The starting design was a 64-residue helical minibinder set against the Activator of Hsp90 ATPase homologue 1/2-like C-terminal domain-containing protein. All structures and binding effects described here were computed from modelled interfaces, not measured.

Target sequence: MMIATDKTLEDMTFTINQEIHVKAPLDVTFAALLEQLGPGNETEDGKSMNMKIEPWPGGRWYRDLGDGNGHFWANVQAIKRPTLLEFSGPLFASFPLVNNVQYRLSEVAGGTLITFKHTALGLLTEKDKAGMPKGWNSMHERVRVHAEASRK

Starting binder sequence: MKNLIKQVIEESLKEAGNHKAFRSRADSLLIQRAQAKTEAEAAIVLKAALEHLLDVRRWKEYNS

Predicted starting complex, target first:
């Protein structure tokens, strides 16, 4: 089996697009997004991921495990409250992987539309490609639920 | 790995067209590719080339 060693740029390219409809105003939805990317971020069993986000240009998105330990995920590439949040960085990877993650929020009838786009280029495994959409979907569902509970 | 780096740079050149700064960055990356002597060095260059291609694609998105 000789094809397992022949990688191409196409093999290294992966894109996730999601739309999330949230029955809450823009400002409430944007605040819920920051909360769920940072301190509200959880594993599937409900344990905190210890994520922190610094919501300004060049701010960090990272895991803080205490005593100077942790994992850098990204820097804020762009932020325009309450409609745009964009990150660039390696995310979870310690191997060649570059990512751009973009959230655009717009007003729609009945609330907010989140347009999410994750563009990844690098040495992703098939397990990573299968798991990343699930992780994003779980987090975005938490964003929706918490934003809708917080609307006033 | 050097072949993947070359593929990424070639795609970036195709996508950047005549954009002078992106073409200059691509030339610099080709030099870095040629100078990489270890797998670790090549991985660093691959990551830089991927970042470059992503920059080109973001520029096209915002300027199209």
């Amino acid at each position: 089996m000789m094809i397992a060693t022949d990688k191409t740029l196409e093999d290294m390219t992966f894109t996730i697009n999601q739309e999330i409809h949230v029955k809450a105003p823009l400002d409430v939805t944007f605040a819920a997004l920051l909360e769920q990317l940072g301190p509200g971020n959880e594993t599937e069993d409900g344990k905190s991921m210890n994520m922190k986000i610094e919501p300004w240009p060049g701010g960090r998105w990272y895991r803080d495990l205490g005593d100077g330990n942790g994992h850098f995920w990204a820097n804020v590439q762009a932020i325009k409250r309450p409609t745009l949040l964009e990150f660039s960085g390696p995310l979870f990877a310690s191997f060649p992987l570059v990512n751009n993650v973009q959230y655009r929020l717009s007003e729609v009838a009945g609330g907010t539309l989140i347009t999410f786009k994750h563009t990844a280029l690098g040495l992703l495994t098939e397990k990573d490609k299968a798991g990343m959409p699930k992780g994003w979907n779980s987090m975005h569902e938490r964003v929706r639920v918490h934003a809708e509970a917080s609307r006033k | 790995m050097k072949n993947l780096i070359k593929q990424v740079i070639e795609e970036s050149l195709k996508e950047a067209g005549n954009h002078k700064a992106f073409r200059s960055r691509a030339d610099s990356l080709l030099i870095q590719r040629a100078q990489a002597k270890t797998e670790a060095e090549a991985a660093i260059v691959l990551k830089a080339a991927l970042e470059h291609l992503l920059d080109v694609r973001r520029w096209k998105e915002y300027n199209s």

The binder met the target with its first and third helices. Helix 1 lay against the target's N-terminal segment, which it touched through Leu4, Gln7 and Glu11. Helix 3 ran across the target's strands, where binder Leu46, Lys47, Leu50, Glu51, Leu53 and Leu54 covered a largely nonpolar surface around target Pro96, Val98 and Leu121. Farther along, binder Arg58 and Tyr62 made polar contacts with target Glu86. Each variant carried one change to the binder and was compared with its parent, the best design up to that point.

## Variant 1: L50K

Predicted affinity was far lower with L50K. In the parent, Leu50 of helix 3 rested against target Val98 and Leu121, whereas the lysine variant could not be placed reliably on the target. Burying a charge between nonpolar side chains means stripping away its water without supplying a partner, which may have contributed to the loss. Leucine was retained.

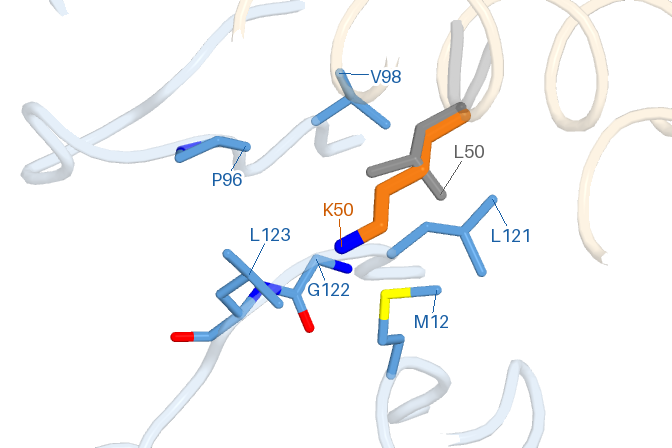
L50K is overlaid on the parent's pose, with the old side chain in gray, the new one in orange and target residues, including Pro96, Val98 and Leu121, in blue. These views use one predicted model apiece and draw its polar contacts as dashes; the description keeps to bonds found in a majority of the models.

## Variant 2: L53K

The predicted effect of L53K, one turn along helix 3, was negative. Binder Leu53 had bridged target Leu9 and Leu121, joining the N-terminal segment to the strand surface. No dependable bound arrangement emerged with lysine, whose charged tip was probably a poor match for two leucines. The change was dropped.

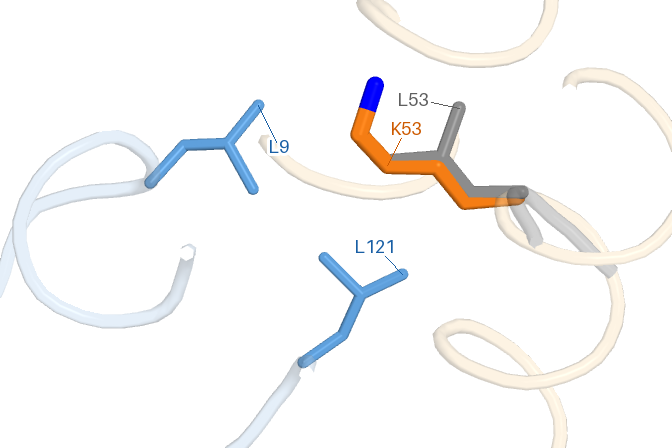
L53K is shown with target Leu9 and Leu121.

## Variant 3: E51I

E51I, also in helix 3, was expected to hurt binding and was set aside. Binder Glu51 had lain against target Val98, and the position of the isoleucine variant was uncertain. A nonpolar neighbor evidently did not guarantee that a nonpolar replacement would suit. Isoleucine branches at its beta carbon, next to the backbone, and may have fitted less easily than the flexible stem of glutamate.

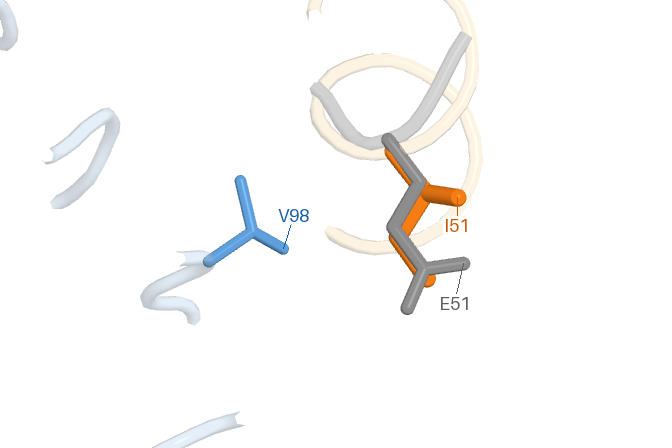
E51I is shown beside target Val98.

## Variant 4: A21V

Predicted affinity was essentially unchanged by A21V. This position lay in helix 2, and neither alanine nor valine made lasting contact with the target. The hydrogen bond from binder Tyr62 to target Glu86 disappeared in the variant, at no evident overall cost. The starting design remained the parent.

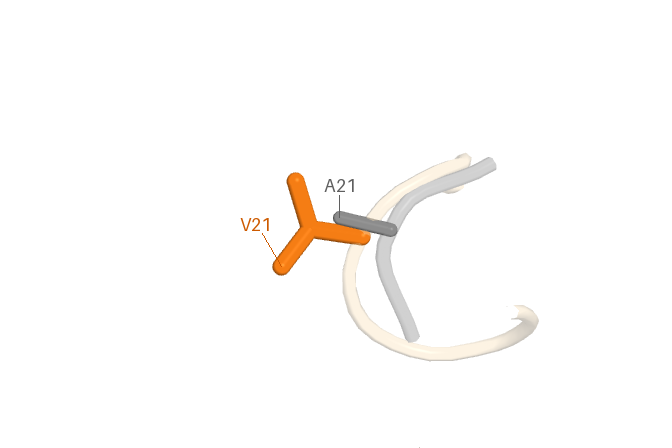
A21V is shown with no target residue near enough to draw.

## Variant 5: V8F

With V8F in helix 1, predicted affinity decreased. Binder Val8 had only grazed target Leu9 and Met12. A larger side chain can sometimes close such a gap, but the phenylalanine variant had no well-defined placement, perhaps because the rigid ring needed more room than was available. Valine stayed.

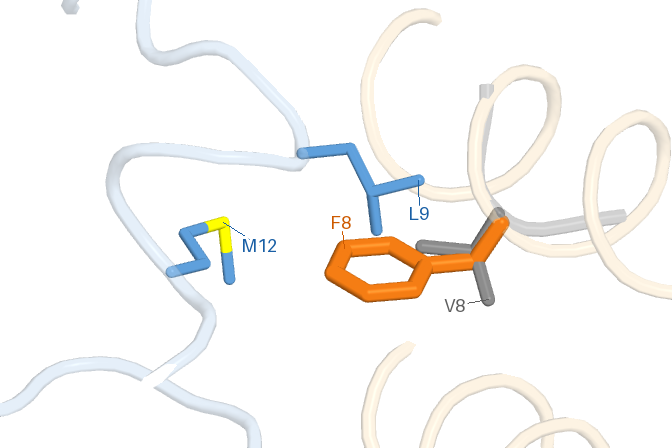
V8F appears with target Leu9 and Met12.

## Variant 6: L4E

The modelled interface improved with L4E in helix 1. Binder Leu4 had touched target Lys7, Thr8 and Met12. Glutamate lay against target Asp6, Lys7 and Met12 and formed a hydrogen bond to the backbone of Lys7. Binder Gln7 also gained a hydrogen bond to that backbone and a contact with target Thr8, while binder Leu50 reached target Pro96.

These gains apparently outweighed the repulsion expected between the new carboxylate and nearby target Asp6. Loops often leave backbone groups free for hydrogen bonding, which may explain why a polar residue suited this spot. The L4E variant became the parent.

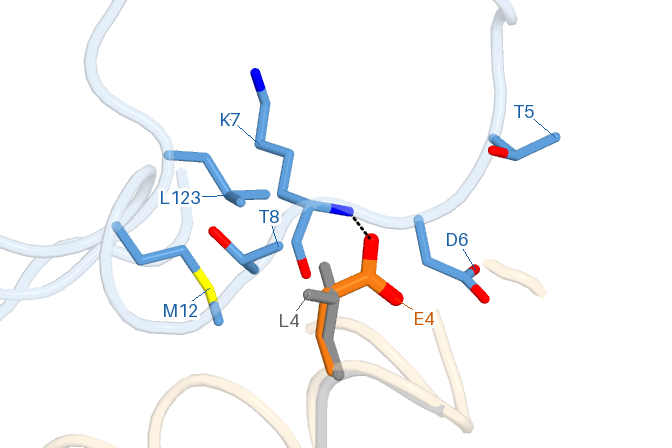
L4E is shown among target residues including Asp6, Lys7, Thr8 and Met12.

## Variant 7: L50I

L50I had a strongly negative predicted effect and was discarded. In the new parent, binder Leu50 nestled among target Pro96, Val98, Leu121 and Gly122, but with isoleucine the binding geometry was unresolved. The two side chains are isomers of similar hydrophobicity, so the result pointed to shape. Moving the branch toward the backbone probably spoiled a close fit.

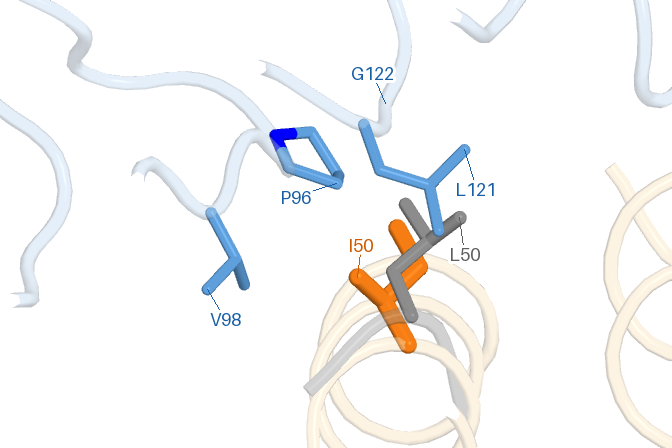
L50I is shown with target Pro96, Val98, Leu121 and Gly122.

## Variant 8: E4I

Predicted affinity was lower after E4I. Isoleucine touched target Thr8 and Met12, but it could not make glutamate's hydrogen bond to the backbone of target Lys7. Binder Gln7 lost its own bond to that backbone while gaining contact with target Leu9, and binder Leu50 lost contact with target Pro96. Returning to a nonpolar residue thus undid much of the arrangement seen with Glu4, which was kept.

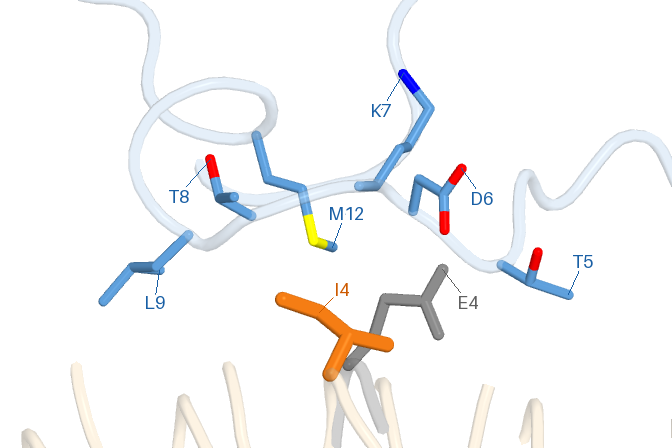
E4I appears with target residues including Asp6, Lys7, Thr8 and Met12.

## Variant 9: E11M

The modelled interface deteriorated with E11M in helix 1. Both glutamate and methionine leaned on target Leu9, so the contacts did not explain the difference. One possibility is that the position was partly exposed and benefited from a tip that interacts well with water. The parent kept Glu11.

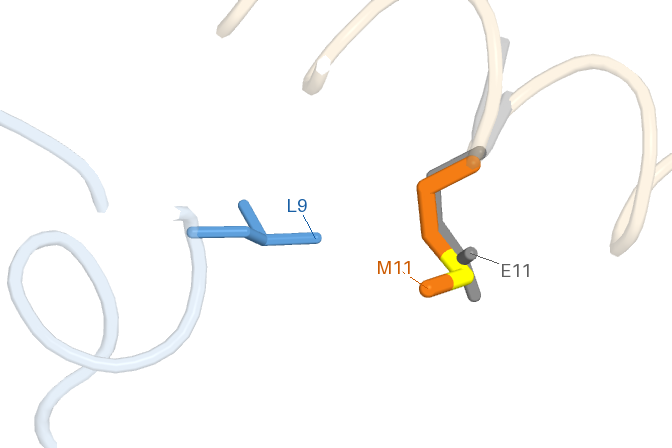
E11M is shown next to target Leu9.

## Variant 10: E61I

E61I, near the end of helix 3, lowered predicted affinity and was not carried forward. Binder Glu61 had brushed target Gln102, whereas isoleucine found no consistent partner. Binder Leu54 also lost its contact with target Val98. Since that loss occurred two turns away, the beta-branched residue may have altered how the helix sat on the strands.

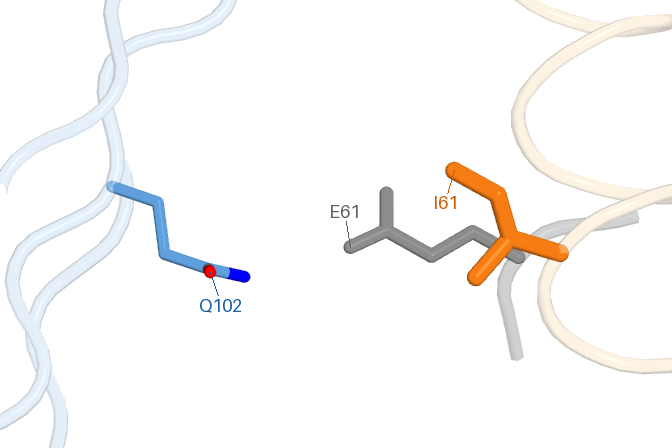
E61I is shown with target Gln102.

## Variant 11: E4Q

The predicted effect of E4Q was negative. Glutamine is nearly the same size as glutamate, yet it only skimmed target Met12 and Leu123 and made no hydrogen bond to the backbone of target Lys7. As with isoleucine, binder Gln7 exchanged its bond to that backbone for contact with target Leu9, and binder Leu50 no longer reached target Pro96.

Removing the like charge near target Asp6 therefore brought no net benefit. Taken together, leucine, isoleucine and glutamine suggested that this position favored the carboxylate itself, a strong hydrogen bond acceptor. Glu4 stayed in the parent.

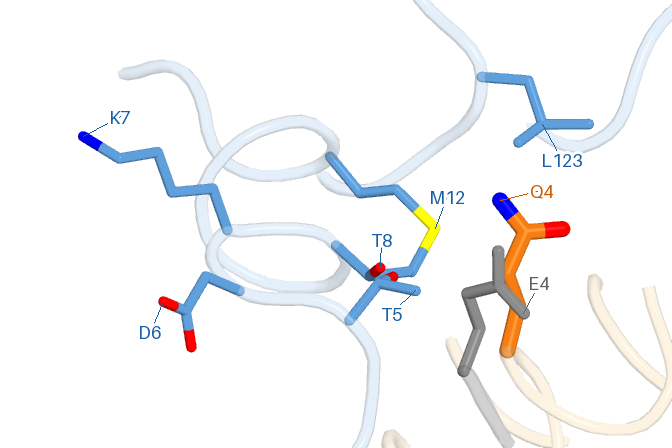
E4Q is shown among target residues including Asp6, Lys7, Met12 and Leu123.

## Variant 12: R57V

Predicted affinity decreased sharply with R57V in helix 3. Binder Arg57 had made only glancing contact with target Leu9 and Leu121, and valine made none that persisted. The losses spread along the helix: binder Lys47 parted from target Val98, binder Leu53 from target Leu9, and binder Leu54 from target Asn99.

Arginine is long and favors helices, while valine is short and favors them less, so Arg57 may have helped to seat its neighbors. Its sparse direct contacts understated its predicted importance, and it was retained.

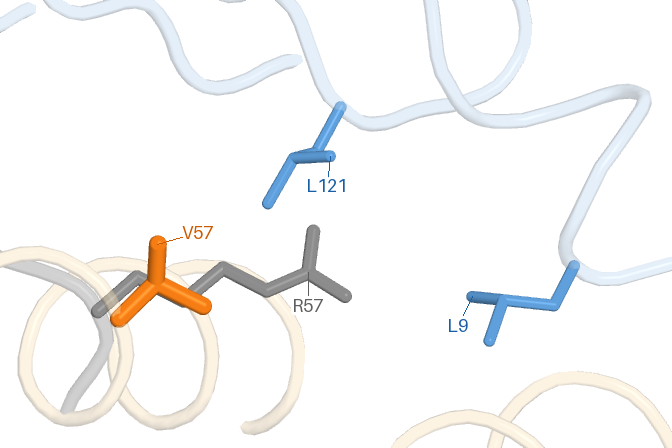
R57V appears with target Leu9 and Leu121.

## Variant 13: E51Q

E51Q was expected to help binding. Glutamine rested on target Val98 just as glutamate had, so no new contact accounted for the gain. A neutral amide may have been less costly than a charge beside a nonpolar surface. Isoleucine had also removed the charge but fared worse, suggesting that the flexible shape or polar tip mattered too. The new parent carried L4E and E51Q.

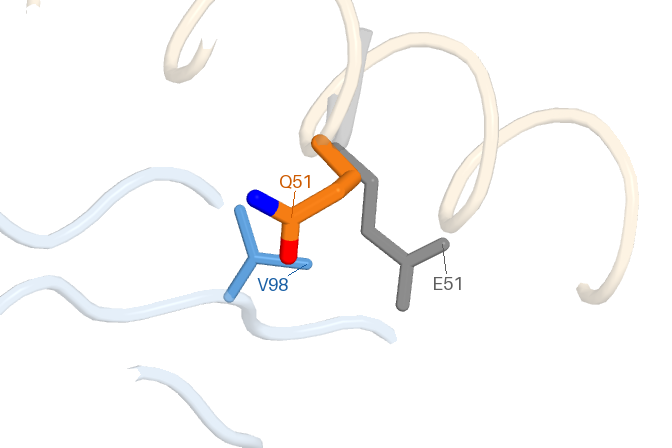
E51Q is shown beside target Val98.

## Variant 14: L54M

Predicted affinity increased with L54M in helix 3. Methionine covered the same target residues as leucine, namely Val98, Asn99, Asn100, Thr119 and Leu121, and binder Arg58 gained a contact with target Asn100. This patch mixed polar and nonpolar groups, and an unbranched chain with a polarizable sulfur may have conformed to it more closely. L54M joined the changes carried forward.

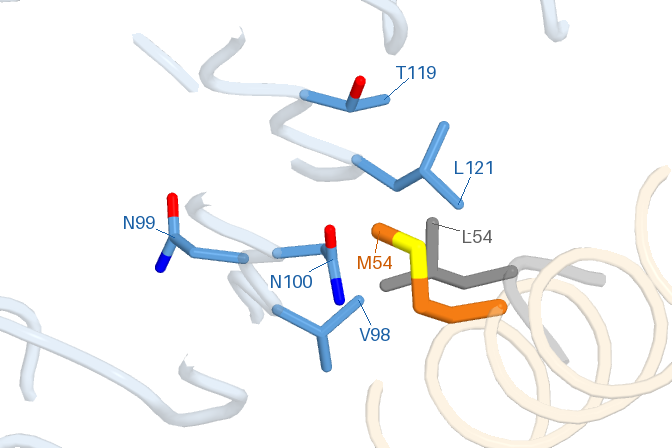
L54M is shown with target Val98, Asn99, Asn100, Thr119 and Leu121.

## Variant 15: K47M

K47M in helix 3 was expected to hurt binding severely. Binder Lys47 had lain across target Pro96 and Val98, and the methionine variant gave no trustworthy bound structure. Those nonpolar contacts did not explain so large a loss. Lysine can pack with its hydrocarbon stem while holding its charge in water, and perhaps both features were needed. The change was rejected.

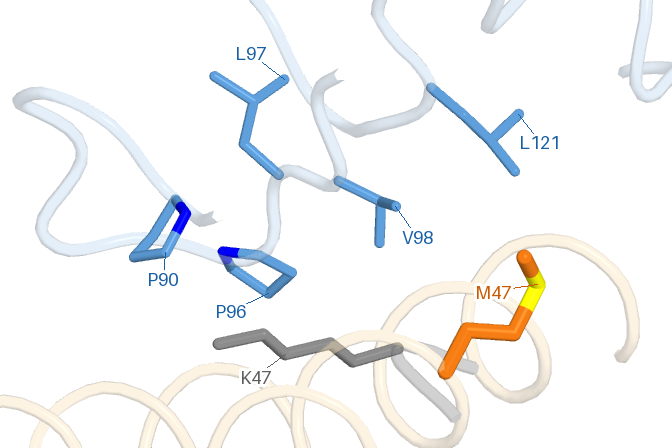
K47M appears with target residues including Pro96, Leu97 and Val98.

## Variant 16: L50V

With L50V, the modelled interface deteriorated. Valine preserved the contacts with target Val98 and Leu121 but lost those that leucine had made with target Pro96 and Gly122, as might be expected of a shorter side chain. Alongside the lysine and isoleucine results, this implied that the site called for leucine's combination of hydrophobicity, reach and shape. Binder Leu50 was kept.

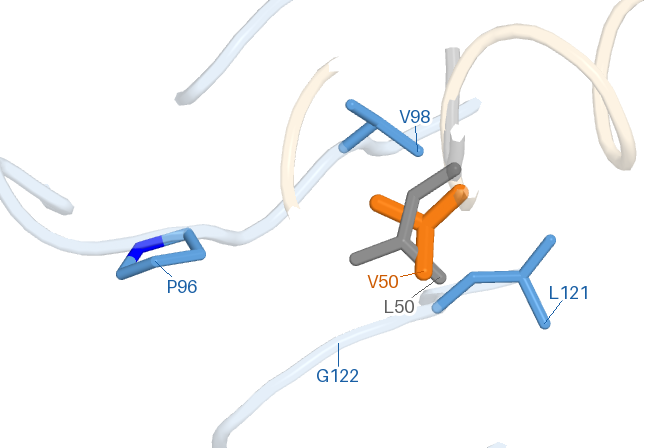
L50V is shown with target Pro96, Val98, Leu121 and Gly122.

## Variant 17: H52L

H52L had a positive predicted effect. Neither residue at this helix 3 position engaged the target consistently, and binder Arg58 actually lost its contact with target Asn100, so the interface offered no explanation. Leucine forms helices more readily than histidine and may have steadied the binder's own fold. H52L was added to L4E, E51Q and L54M in the parent.

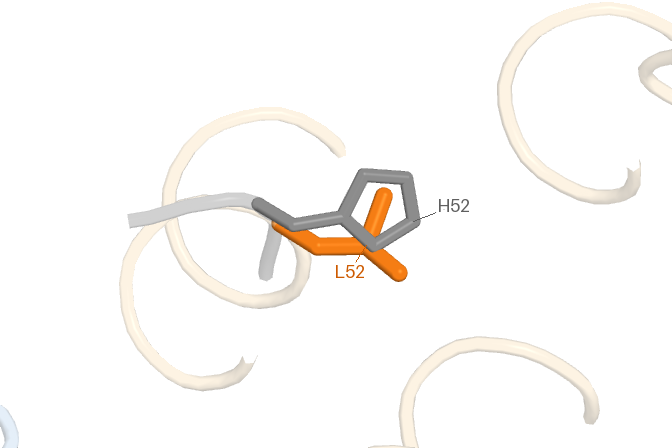
H52L is shown with no target residue close enough to include.

## Variant 18: R58Y

The predicted effect of R58Y in helix 3 was roughly neutral. Binder Arg58 had touched target Gln77 and formed a salt bridge with target Glu86. Tyrosine instead lay against Glu86 and donated a hydrogen bond to it. Binder Val8 gained contact with target Met12, but binder Met54 lost target Asn100, and binder Tyr62 lost its bond to target Glu86. The gains and losses seemed to cancel, and the parent kept arginine.

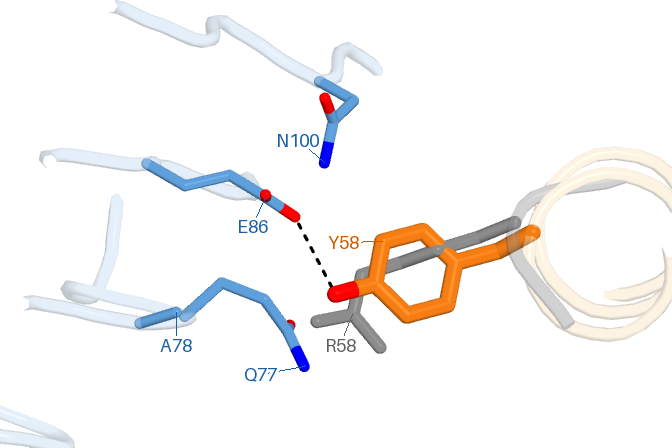
R58Y appears with target Gln77, Ala78, Glu86 and Asn100.

## Variant 19: M54I

Predicted affinity was lower with M54I, so methionine stayed. Isoleucine still touched target Val98, Asn99, Asn100, Thr119 and Leu121, which left the loss unexplained by any difference in partners. Methionine had now outperformed both leucine and isoleucine here, consistent with a surface better matched by a flexible, unbranched chain.

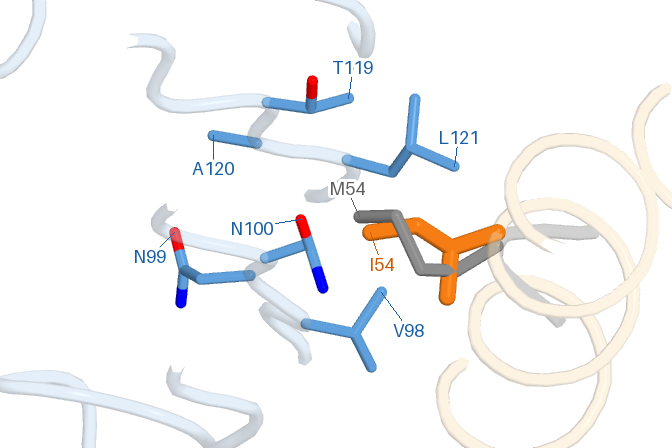
M54I is shown among target residues including Val98, Asn100, Thr119 and Leu121.

## The resulting design

The best design overall combined L4E, E51Q, H52L and L54M. Its predicted affinity was far higher than that of the starting design, and its interface was modelled with confidence.

Final binder sequence: MKNEIKQVIEESLKEAGNHKAFRSRADSLLIQRAQAKTEAEAAIVLKAALQLLMDVRRWKEYNS

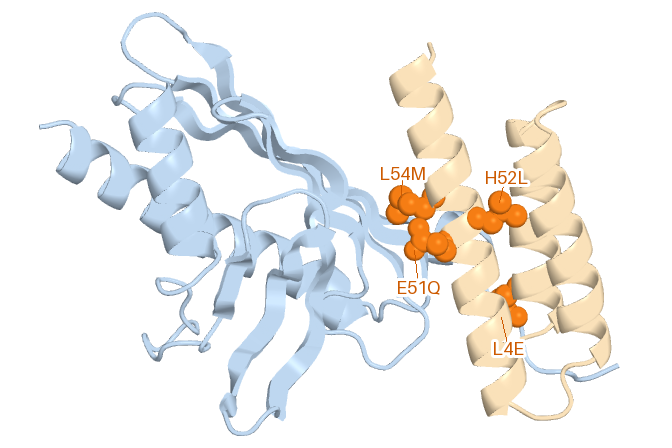
The whole complex is shown with the target in pale blue, the binder in pale orange and the side chains changed by L4E, E51Q, H52L and L54M as orange spheres.

## What the target wants from a binder

The predictions favored a helix fitted closely to the surface around target Pro96, Val98 and Leu121. On the binder, that meant leucine at positions 50 and 53 and flexible methionine at 54, flanked by lysine at 47 and neutral glutamine at 51. Binder Leu52 and Arg57 were preferred despite little or no direct contact, possibly because they supported the helix. Near target Glu86, either arginine or tyrosine served as a polar partner at binder position 58.

On helix 1, the predictions favored glutamate at position 4, which joined binder Gln7 in hydrogen bonding to the target's N-terminal backbone, along with compact valine at 8 and glutamate at 11. They argued against lysine at binder positions 50 and 53, a bulky ring at 8, and methionine in place of the charged residues at 11 and 47. They also disfavored every beta-branched replacement tried in helix 3, at positions 50, 51, 54, 57 and 61, so matching the shape of this target appeared to matter more than simply adding hydrophobicity.